Designing an antibody against a DUF952 protein

Our story began with a serine. It sat between a leucine and another serine in a loop of our target, a DUF952 domain-containing protein from Glomeraceae, and it offered an antibody Fv both its hydroxyl and its backbone for hydrogen bonding. Every structure and outcome here was computed, and none was measured.

Target sequence: MYDFKVNFLYKILLTSHELPPLSSLEIPIPLTPLDKKDGFIHLSNSTQVIQTAVRFFGNEDEILVLKISYNQNGIKENVKWEAPPELEERFPHLYGDLLIKHIIDIVQVKRLKKGGDKGFEWPEGWLET

Starting antibody: VH: QVQLVQSGAEVKKPGASVKVSCKASGYTFTSSVINWVRQAPGQGLEWMGEIDIGLGFTYYDEKFQGRVTMTRDTSISTAYMELSRLRSDDTAVYYCARPLSLREPGFLYWGQGTTVTVSS VL: DIQMTQSPSFLSASVGDRVTITCRASQSVRDALAWYQQKPEKAPKRLIYKVSNLDSGVPSRFSGSGSGTEFTLTISSLQPEDFATYYCQQYASAPLTFGQGTKLEIK

In silico complex, binder last:
């Protein structure tokens, strides 16, 4: 029920994160150190990704953001919507590999000089529910 | 209508370099991954590598690592492949090609090919 | 690296014949496989992607099947314009690799 309106999920990566060849469909995106430690891939919905960027990537001049189709094999059935301790908000955690074939778009976003509610310059209309 | 138009034929001596261009039209150039594939006379197709145009990331087949450089100029919608320290067995037709999307990386669109002849 | 091996390397057939070309991968490519047709002095043309999906404008006499390590391209009733060399290609893992090709000659 909680995910019935979700069409896209997002993953933030450092610009230094090595990506496999984009023409290589079945190759997994390497795990971040945090994902390795926690045993699942931390993802965000369209509003959460903005907050995550501000809270955890505010010192980066640029970040990479992956846009993932939620309603596909290997994603929806492997995502659990879990709340961290002390929070009510649920976040999508992917228990499985994130493959190149799961990614529909990748963008590089720049940090705003003054900061702001969003902290980064998101492409207009790119973040979708 | 998507088009990839490549530069003309080249004749080079061993040890030289060649730079092949691939001009794109009919789509948003920065949203594509351009692949380079070559074909020696009477031989099959050989993938050389890729460049993500928007992000600038490159990935080269290990066979060409250290000799190939793939670049782009987004202001003129053109991708480039440069191969250095040419040998006679680099004689081939060089193609640029792109997939429809990240989720379907098989090459739907191809340039017309650029013949590079390396002879002493 | 994943090696792609096609058979046969050469095939001679008559108009109207059913033609089958096989492609084997040295390890599983799942469904990440395309077929291309190449005519002399032309760039390859993709016929099929994801094993069995025909590209727009490709005649229905072409079909693809298989999974994992073994794949087949079939032409159900050969036409004169089908004279060409055919290649399979895997896109499961870099480096992307092609089969060595099957040259189809029309009698």

I will mark antibody residues HC or LC, for heavy or light chain, and leave target residues without a prefix. Numbering is sequential along each chain.

That serine was Ser23, and its loop, from Pro21 to Ile27, met both antibody chains. The HC gathered around Leu22 and reached over to Ile103, Ile104 and Ile106, while LC CDR3 paired with the backbone of Leu25 and Glu26.

1. We began with HC Glu50 to Leu, in CDR2. The glutamate lay against Pro21 and Leu22 and hydrogen-bonded to the Ser23 hydroxyl and the backbone of Leu22 and Ser23. The modelled interface deteriorated sharply, and no reliable pose emerged. A leucine side chain cannot accept hydrogen bonds, which probably left those target groups unsatisfied.

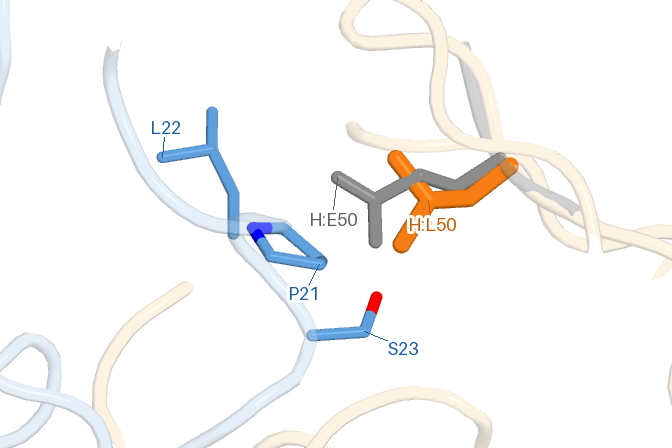
HC Glu50 to Leu, overlaid on the earlier pose, with the old side chain gray, the new one orange, and target Pro21, Leu22 and Ser23 blue. Each close-up shows one of several predicted models, with close polar atoms joined by dashes; the discussion ignores those that don't recur across predictions.

2. This mutant combined HC Asp52 to Leu, in CDR2, with LC Ala92 to Thr, in CDR3. The aspartate touched Leu22, while the alanine touched Glu26 and bonded to its backbone. Predicted binding was essentially unchanged. The leucine still met Leu22, and the threonine made backbone bonds with Leu25 and Glu26 but no longer packed against the latter. We kept the starting design.

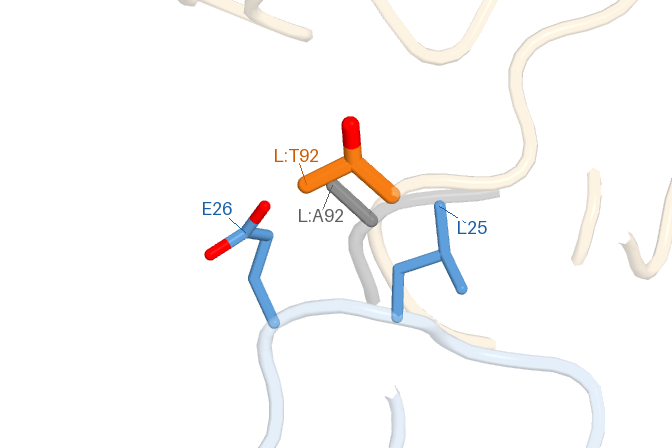
LC Ala92 to Thr, beside target Leu25 and Glu26.

3. Next came HC Glu50 to Arg, replacing the hydrogen-bond partner of Leu22 and Ser23. This mutant was expected to be a far weaker binder, and it could not be placed with confidence. Arginine is longer and donates hydrogen bonds, whereas this spot seemed to need an acceptor.

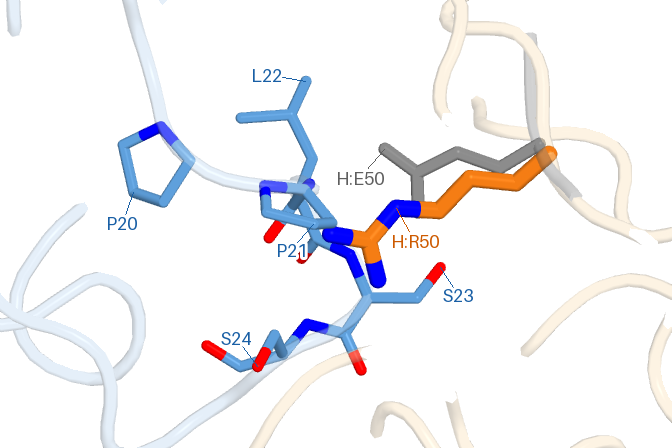
HC Glu50 to Arg, overlaid on the earlier pose, with target Pro20 through Ser24.

4. In LC CDR3, Ala94 rested on Pro21 and bonded through its backbone to Ser24. Changing LC Ala94 to Leu was predicted to diminish binding severely. With no dependable pose to inspect, I can only infer that there was too little room beside the proline.

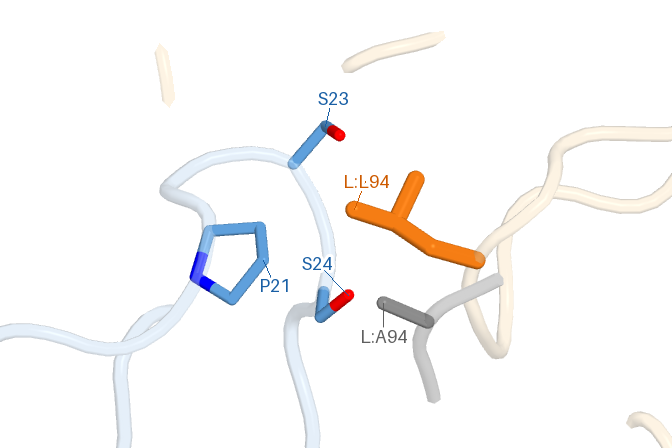
LC Ala94 to Leu, near target Pro21, Ser23 and Ser24.

5. Then we had HC Asp52 to Phe with LC Ala92 to Val, at the positions touching Leu22 and Glu26, respectively. The modelled interface improved, making this the best design so far. The ring reached both Leu22 and Ile106, HC Leu55 shifted from Ile106 to Leu64, and the valine bonded to the Leu25 backbone. An aromatic ring plausibly suited that hydrophobic patch, although the two mutations were not tested separately.

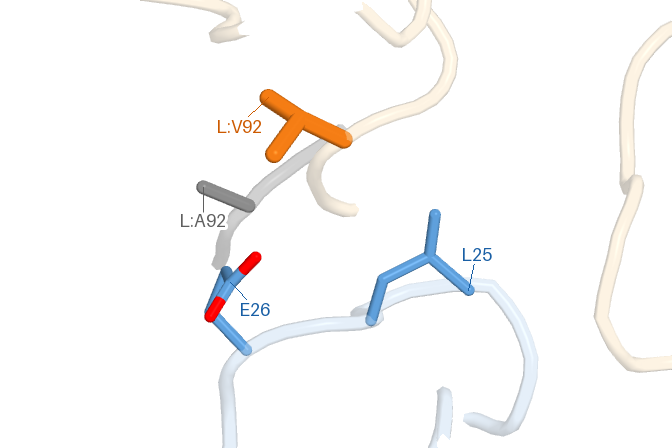
LC Ala92 to Val, beside target Leu25 and Glu26.

6. In HC CDR3, Arg103 bonded to Gln72 and the Lys101 backbone and leaned on Ile103 and Ile104. Changing HC Arg103 to Asn left predicted binding about level, and it was not kept. The asparagine retained the backbone bond and packed against Lys101, so the arginine's longer reach appeared dispensable.

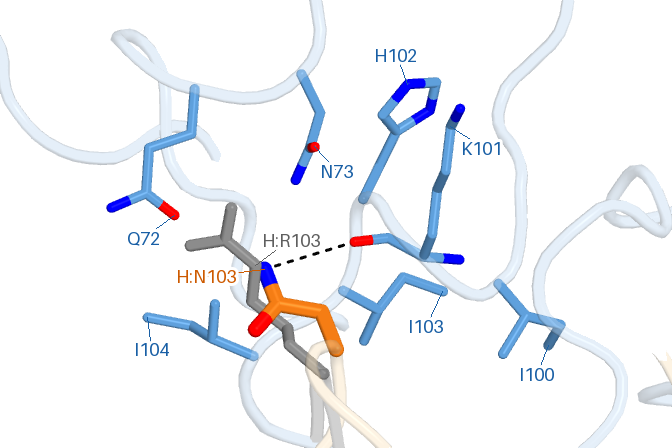
HC Arg103 to Asn, with target Gln72, Asn73 and Ile100 through Ile104.

7. This mutant paired LC Tyr91 to Asn with LC Ser93 to Gln. By then the tyrosine only grazed Ser23 and Leu25, and the serine touched Ser24. The pair was predicted to boost binding, and both were carried forward. The asparagine bonded to the Ser23 backbone, packed against Leu25 and shared a backbone bond with it, while the glutamine reached Ile27. HC Asn35 also gained a bond to Ser23. A fuller polar network around the loop was the likely benefit.

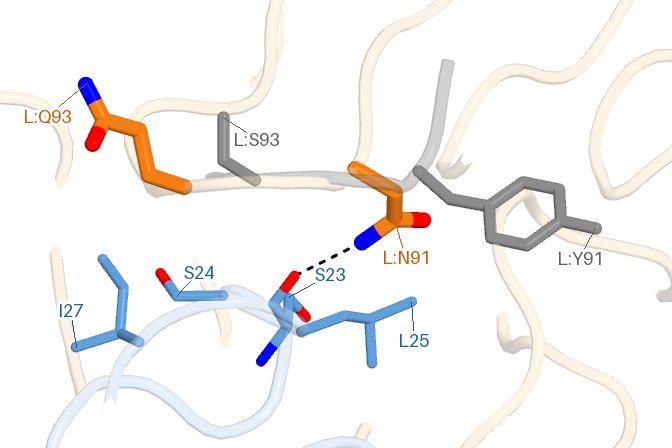
LC Tyr91 to Asn and LC Ser93 to Gln, with target Ser23, Ser24, Leu25 and Ile27.

8. Here HC Glu50 to Trp came with LC Gln93 to Ser. The glutamate held the stretch from Pro21 to Ser23, and the glutamine touched Ile27. The modelled interface deteriorated badly, leaving no trustworthy pose. I suspect the loss of the glutamate, since its earlier replacements had done the same on their own.

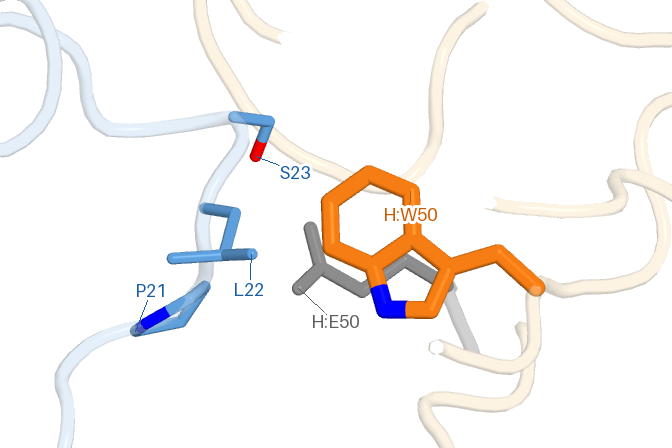
HC Glu50 to Trp, facing target Pro21, Leu22 and Ser23.

9. The mutation LC Val92 to Ala restored the original residue where valine had touched Glu26 and made backbone bonds with Leu25 and Glu26. The mutant was expected to be a stronger binder and became the best design so far. Its contacts were the same, so they did not explain the gain. The result did hint that HC Phe52 had been the useful half of mutant 5.

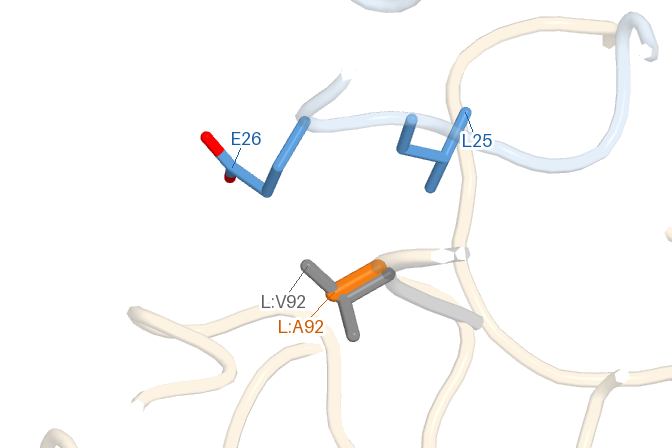
LC Val92 to Ala, beside target Leu25 and Glu26.

10. Back in HC CDR3, we had HC Leu102 to Phe and HC Arg103 to Gln. The leucine only brushed Leu22, Leu25 and Ile103 through Asp105; the arginine bonded to Gln72 and touched Lys101, Ile103 and Ile104. The modelled interface held steady, and neither mutation was kept. The ring settled on Leu22 and Ile103 through Asp105, while the glutamine bonded to the Lys101 backbone in place of Gln72. Extra packing brought no evident net gain.

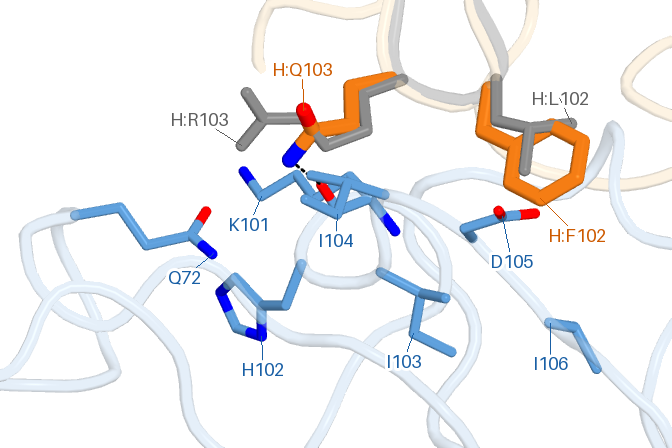
HC Leu102 to Phe and HC Arg103 to Gln, with target Gln72 and Lys101 through Ile106.

11. HC Leu102 to Phe appeared again, now with LC Asn91 to Asp. The leucine was loosely engaged, and the asparagine held Leu25 and the Ser23 backbone. Together they were predicted to diminish binding. The ring met Leu22, Ile103, Ile104 and Ile106, while the aspartate kept Leu25 but lost the Ser23 bond. That loss may have mattered, because a charged aspartate cannot donate to a backbone carbonyl as asparagine can.

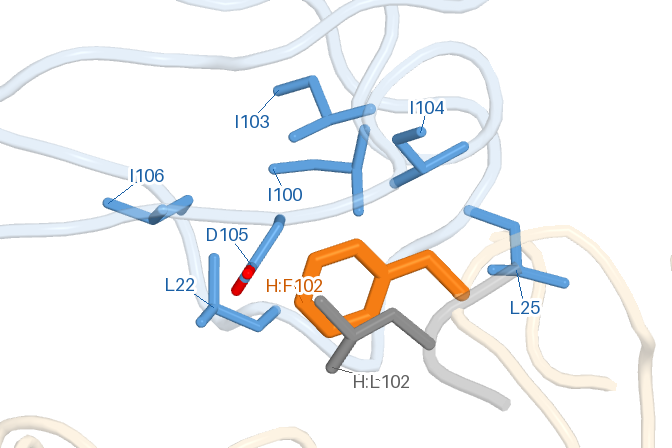
HC Leu102 to Phe, among target Leu22, Leu25, Ile100 and Ile103 through Ile106.

12. Two neighbours changed next, LC Ala92 to Thr and LC Gln93 to Ile. The alanine lay along Leu25 and Glu26, and the glutamine rested on Ile27. This was expected to be a weaker binder. The threonine preserved the alanine's contacts, but the isoleucine hardly reached Ser24 or Ile27. Looser packing could have been responsible, as could adjacent beta-branched residues straining the loop.

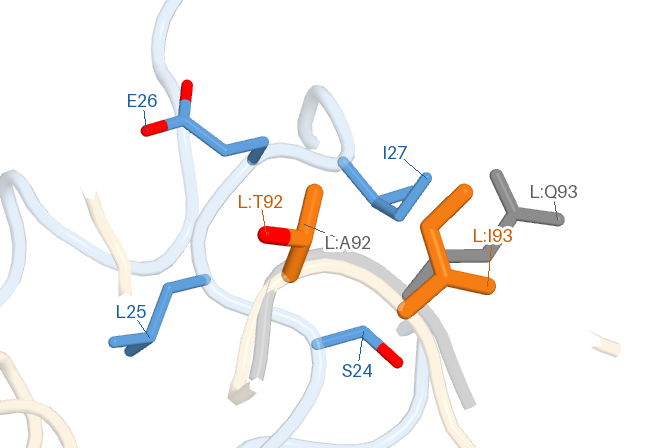
LC Ala92 to Thr and LC Gln93 to Ile, along target Ser24 through Ile27.

13. This mutant altered CDR1 of each chain, with HC Val33 to Pro and LC Arg30 to Ser. The valine touched Leu22, and the arginine touched Glu26. The modelled interface deteriorated. Proline made no lasting target contact, although serine still met Glu26 and LC Ala32 picked up Leu25. The cost may have come from uncovering Leu22 or from removing a positive charge near Glu26.

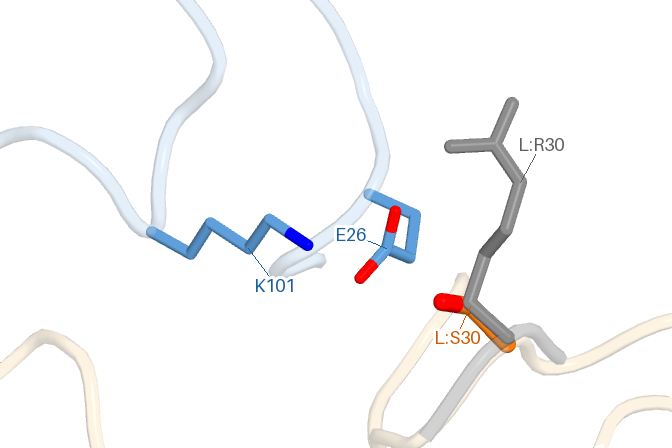
LC Arg30 to Ser, with target Glu26 and Lys101.

14. Then HC Leu102 to Phe was paired with LC Ala92 to Leu. The old leucine skimmed the patch around Leu22 and Ile103, and the alanine bonded to the Leu25 and Glu26 backbone. The combination was predicted to diminish binding greatly. Yet the ring packed as in mutant 10 and LC Leu92 kept the alanine's contacts, so the contacts offered no explanation. Bulk at LC position 92 was my suspect, given that alanine had also beaten valine.

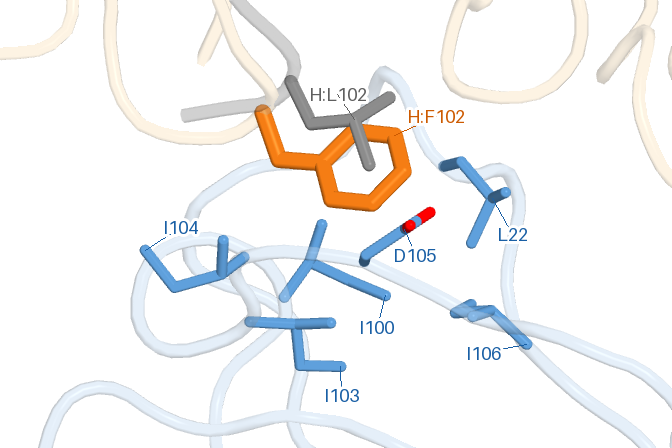
HC Leu102 to Phe, near target Leu22, Ile100 and Ile103 through Ile106.

15. Three mutations arrived together: HC Phe57 to Arg, HC Pro99 to Leu and HC Leu102 to Phe. The phenylalanine, in CDR2, touched Leu19; in CDR3, the proline had no stable contact and the leucine only glancing ones. The modelled interface improved, giving a new best design so far. HC Arg57 kept Leu19 and bonded to the backbone of Thr15 and His17, HC Leu99 met Ser23, and HC Phe102 nestled among Leu22, Leu25, Ile100, Ile103 and Ile106. Nearby, HC Phe52 reached Leu64 and the HC Gly54 backbone bonded to Gln108. The wider footprint probably helped, but no single mutation could claim the credit.

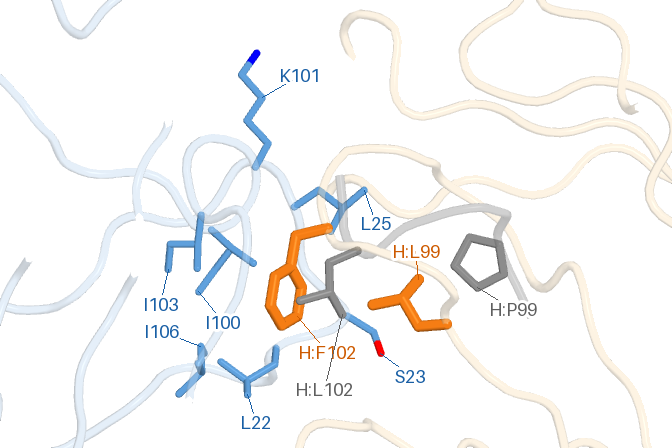
HC Leu102 to Phe and HC Pro99 to Leu, with target Leu22, Ser23, Leu25, Ile100, Lys101, Ile103 and Ile106.

16. Next were HC Arg103 to Thr and LC Arg30 to Trp, replacing arginines that touched Ile104 and Glu26, respectively. Expected binding scarcely moved, and neither was adopted. The threonine only grazed Lys101 and Ile103, while the tryptophan maintained contact with Glu26. Neither arginine seemed essential in this setting.

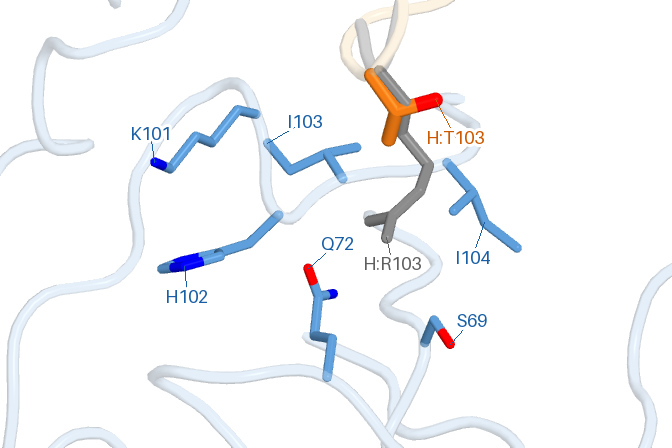
HC Arg103 to Thr, with target Ser69, Gln72 and Lys101 through Ile104.

17. This mutant carried HC Arg57 to Lys, HC Phe102 to Gly and LC Arg30 to Tyr. The HC arginine engaged Thr15, His17 and Leu19, the ring sat in the hydrophobic patch, and the LC arginine touched Glu26. The modelled interface was about as good as before, so the best design so far stood. Lysine kept the His17 bond, tyrosine met Glu26, and glycine formed a backbone bond with Ile103. That bond may have offset the missing ring, or the ring may have mattered less than its contacts suggested.

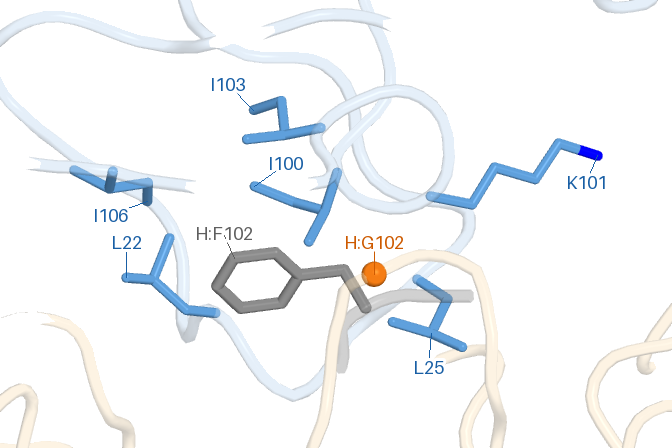
HC Phe102 to Gly, with target Leu22, Leu25, Ile100, Lys101, Ile103 and Ile106.

The overall best was therefore mutant 15, which had a confidently modelled interface and was expected to be a far stronger binder than the start. It carried HC Asp52 to Phe, HC Phe57 to Arg, HC Pro99 to Leu, HC Leu102 to Phe, LC Tyr91 to Asn and LC Ser93 to Gln.

Final antibody: VH: QVQLVQSGAEVKKPGASVKVSCKASGYTFTSSVINWVRQAPGQGLEWMGEIFIGLGRTYYDEKFQGRVTMTRDTSISTAYMELSRLRSDDTAVYYCARLLSFREPGFLYWGQGTTVTVSS VL: DIQMTQSPSFLSASVGDRVTITCRASQSVRDALAWYQQKPEKAPKRLIYKVSNLDSGVPSRFSGSGSGTEFTLTISSLQPEDFATYYCQQNAQAPLTFGQGTKLEIK

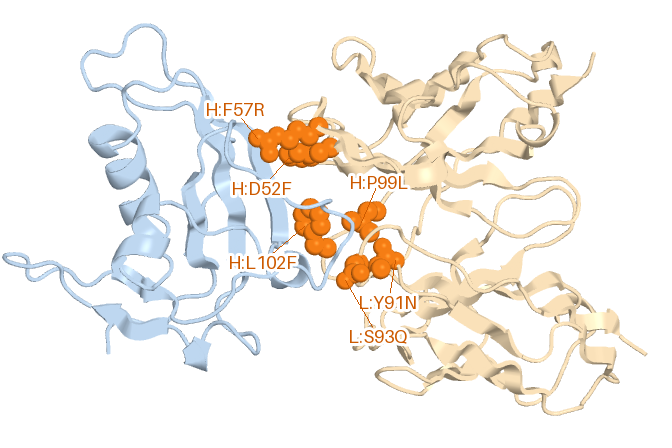
The final complex, with the target pale blue, the antibody pale orange, and side chains that differ from the start as orange spheres.

So what did this target want? Above all, the predictions favored well-matched hydrogen-bond partners around Ser23: a glutamate acceptor at HC position 50, supported by HC Asn35 and a neutral amide at LC position 91. They favored small alanines at LC positions 92 and 94, where the antibody backbone ran close to the target loop, with LC Gln93 reaching Ile27.

Around Leu22 and Ile106, the favored design supplied hydrophobic cover from HC Val33, Phe52 and Phe102, although the last could give way to glycine in one combination. It also placed HC Leu99 against Ser23 and a long hydrogen-bond donor at HC position 57, near the His17 backbone. These gains came in groups, so their individual worth remained uncertain, while HC position 103 tolerated several polar residues. The predictions argued most strongly against replacing HC Glu50 or putting bulk at LC positions 92 and 94, and more tentatively against an acid at LC position 91 or a proline at HC position 33.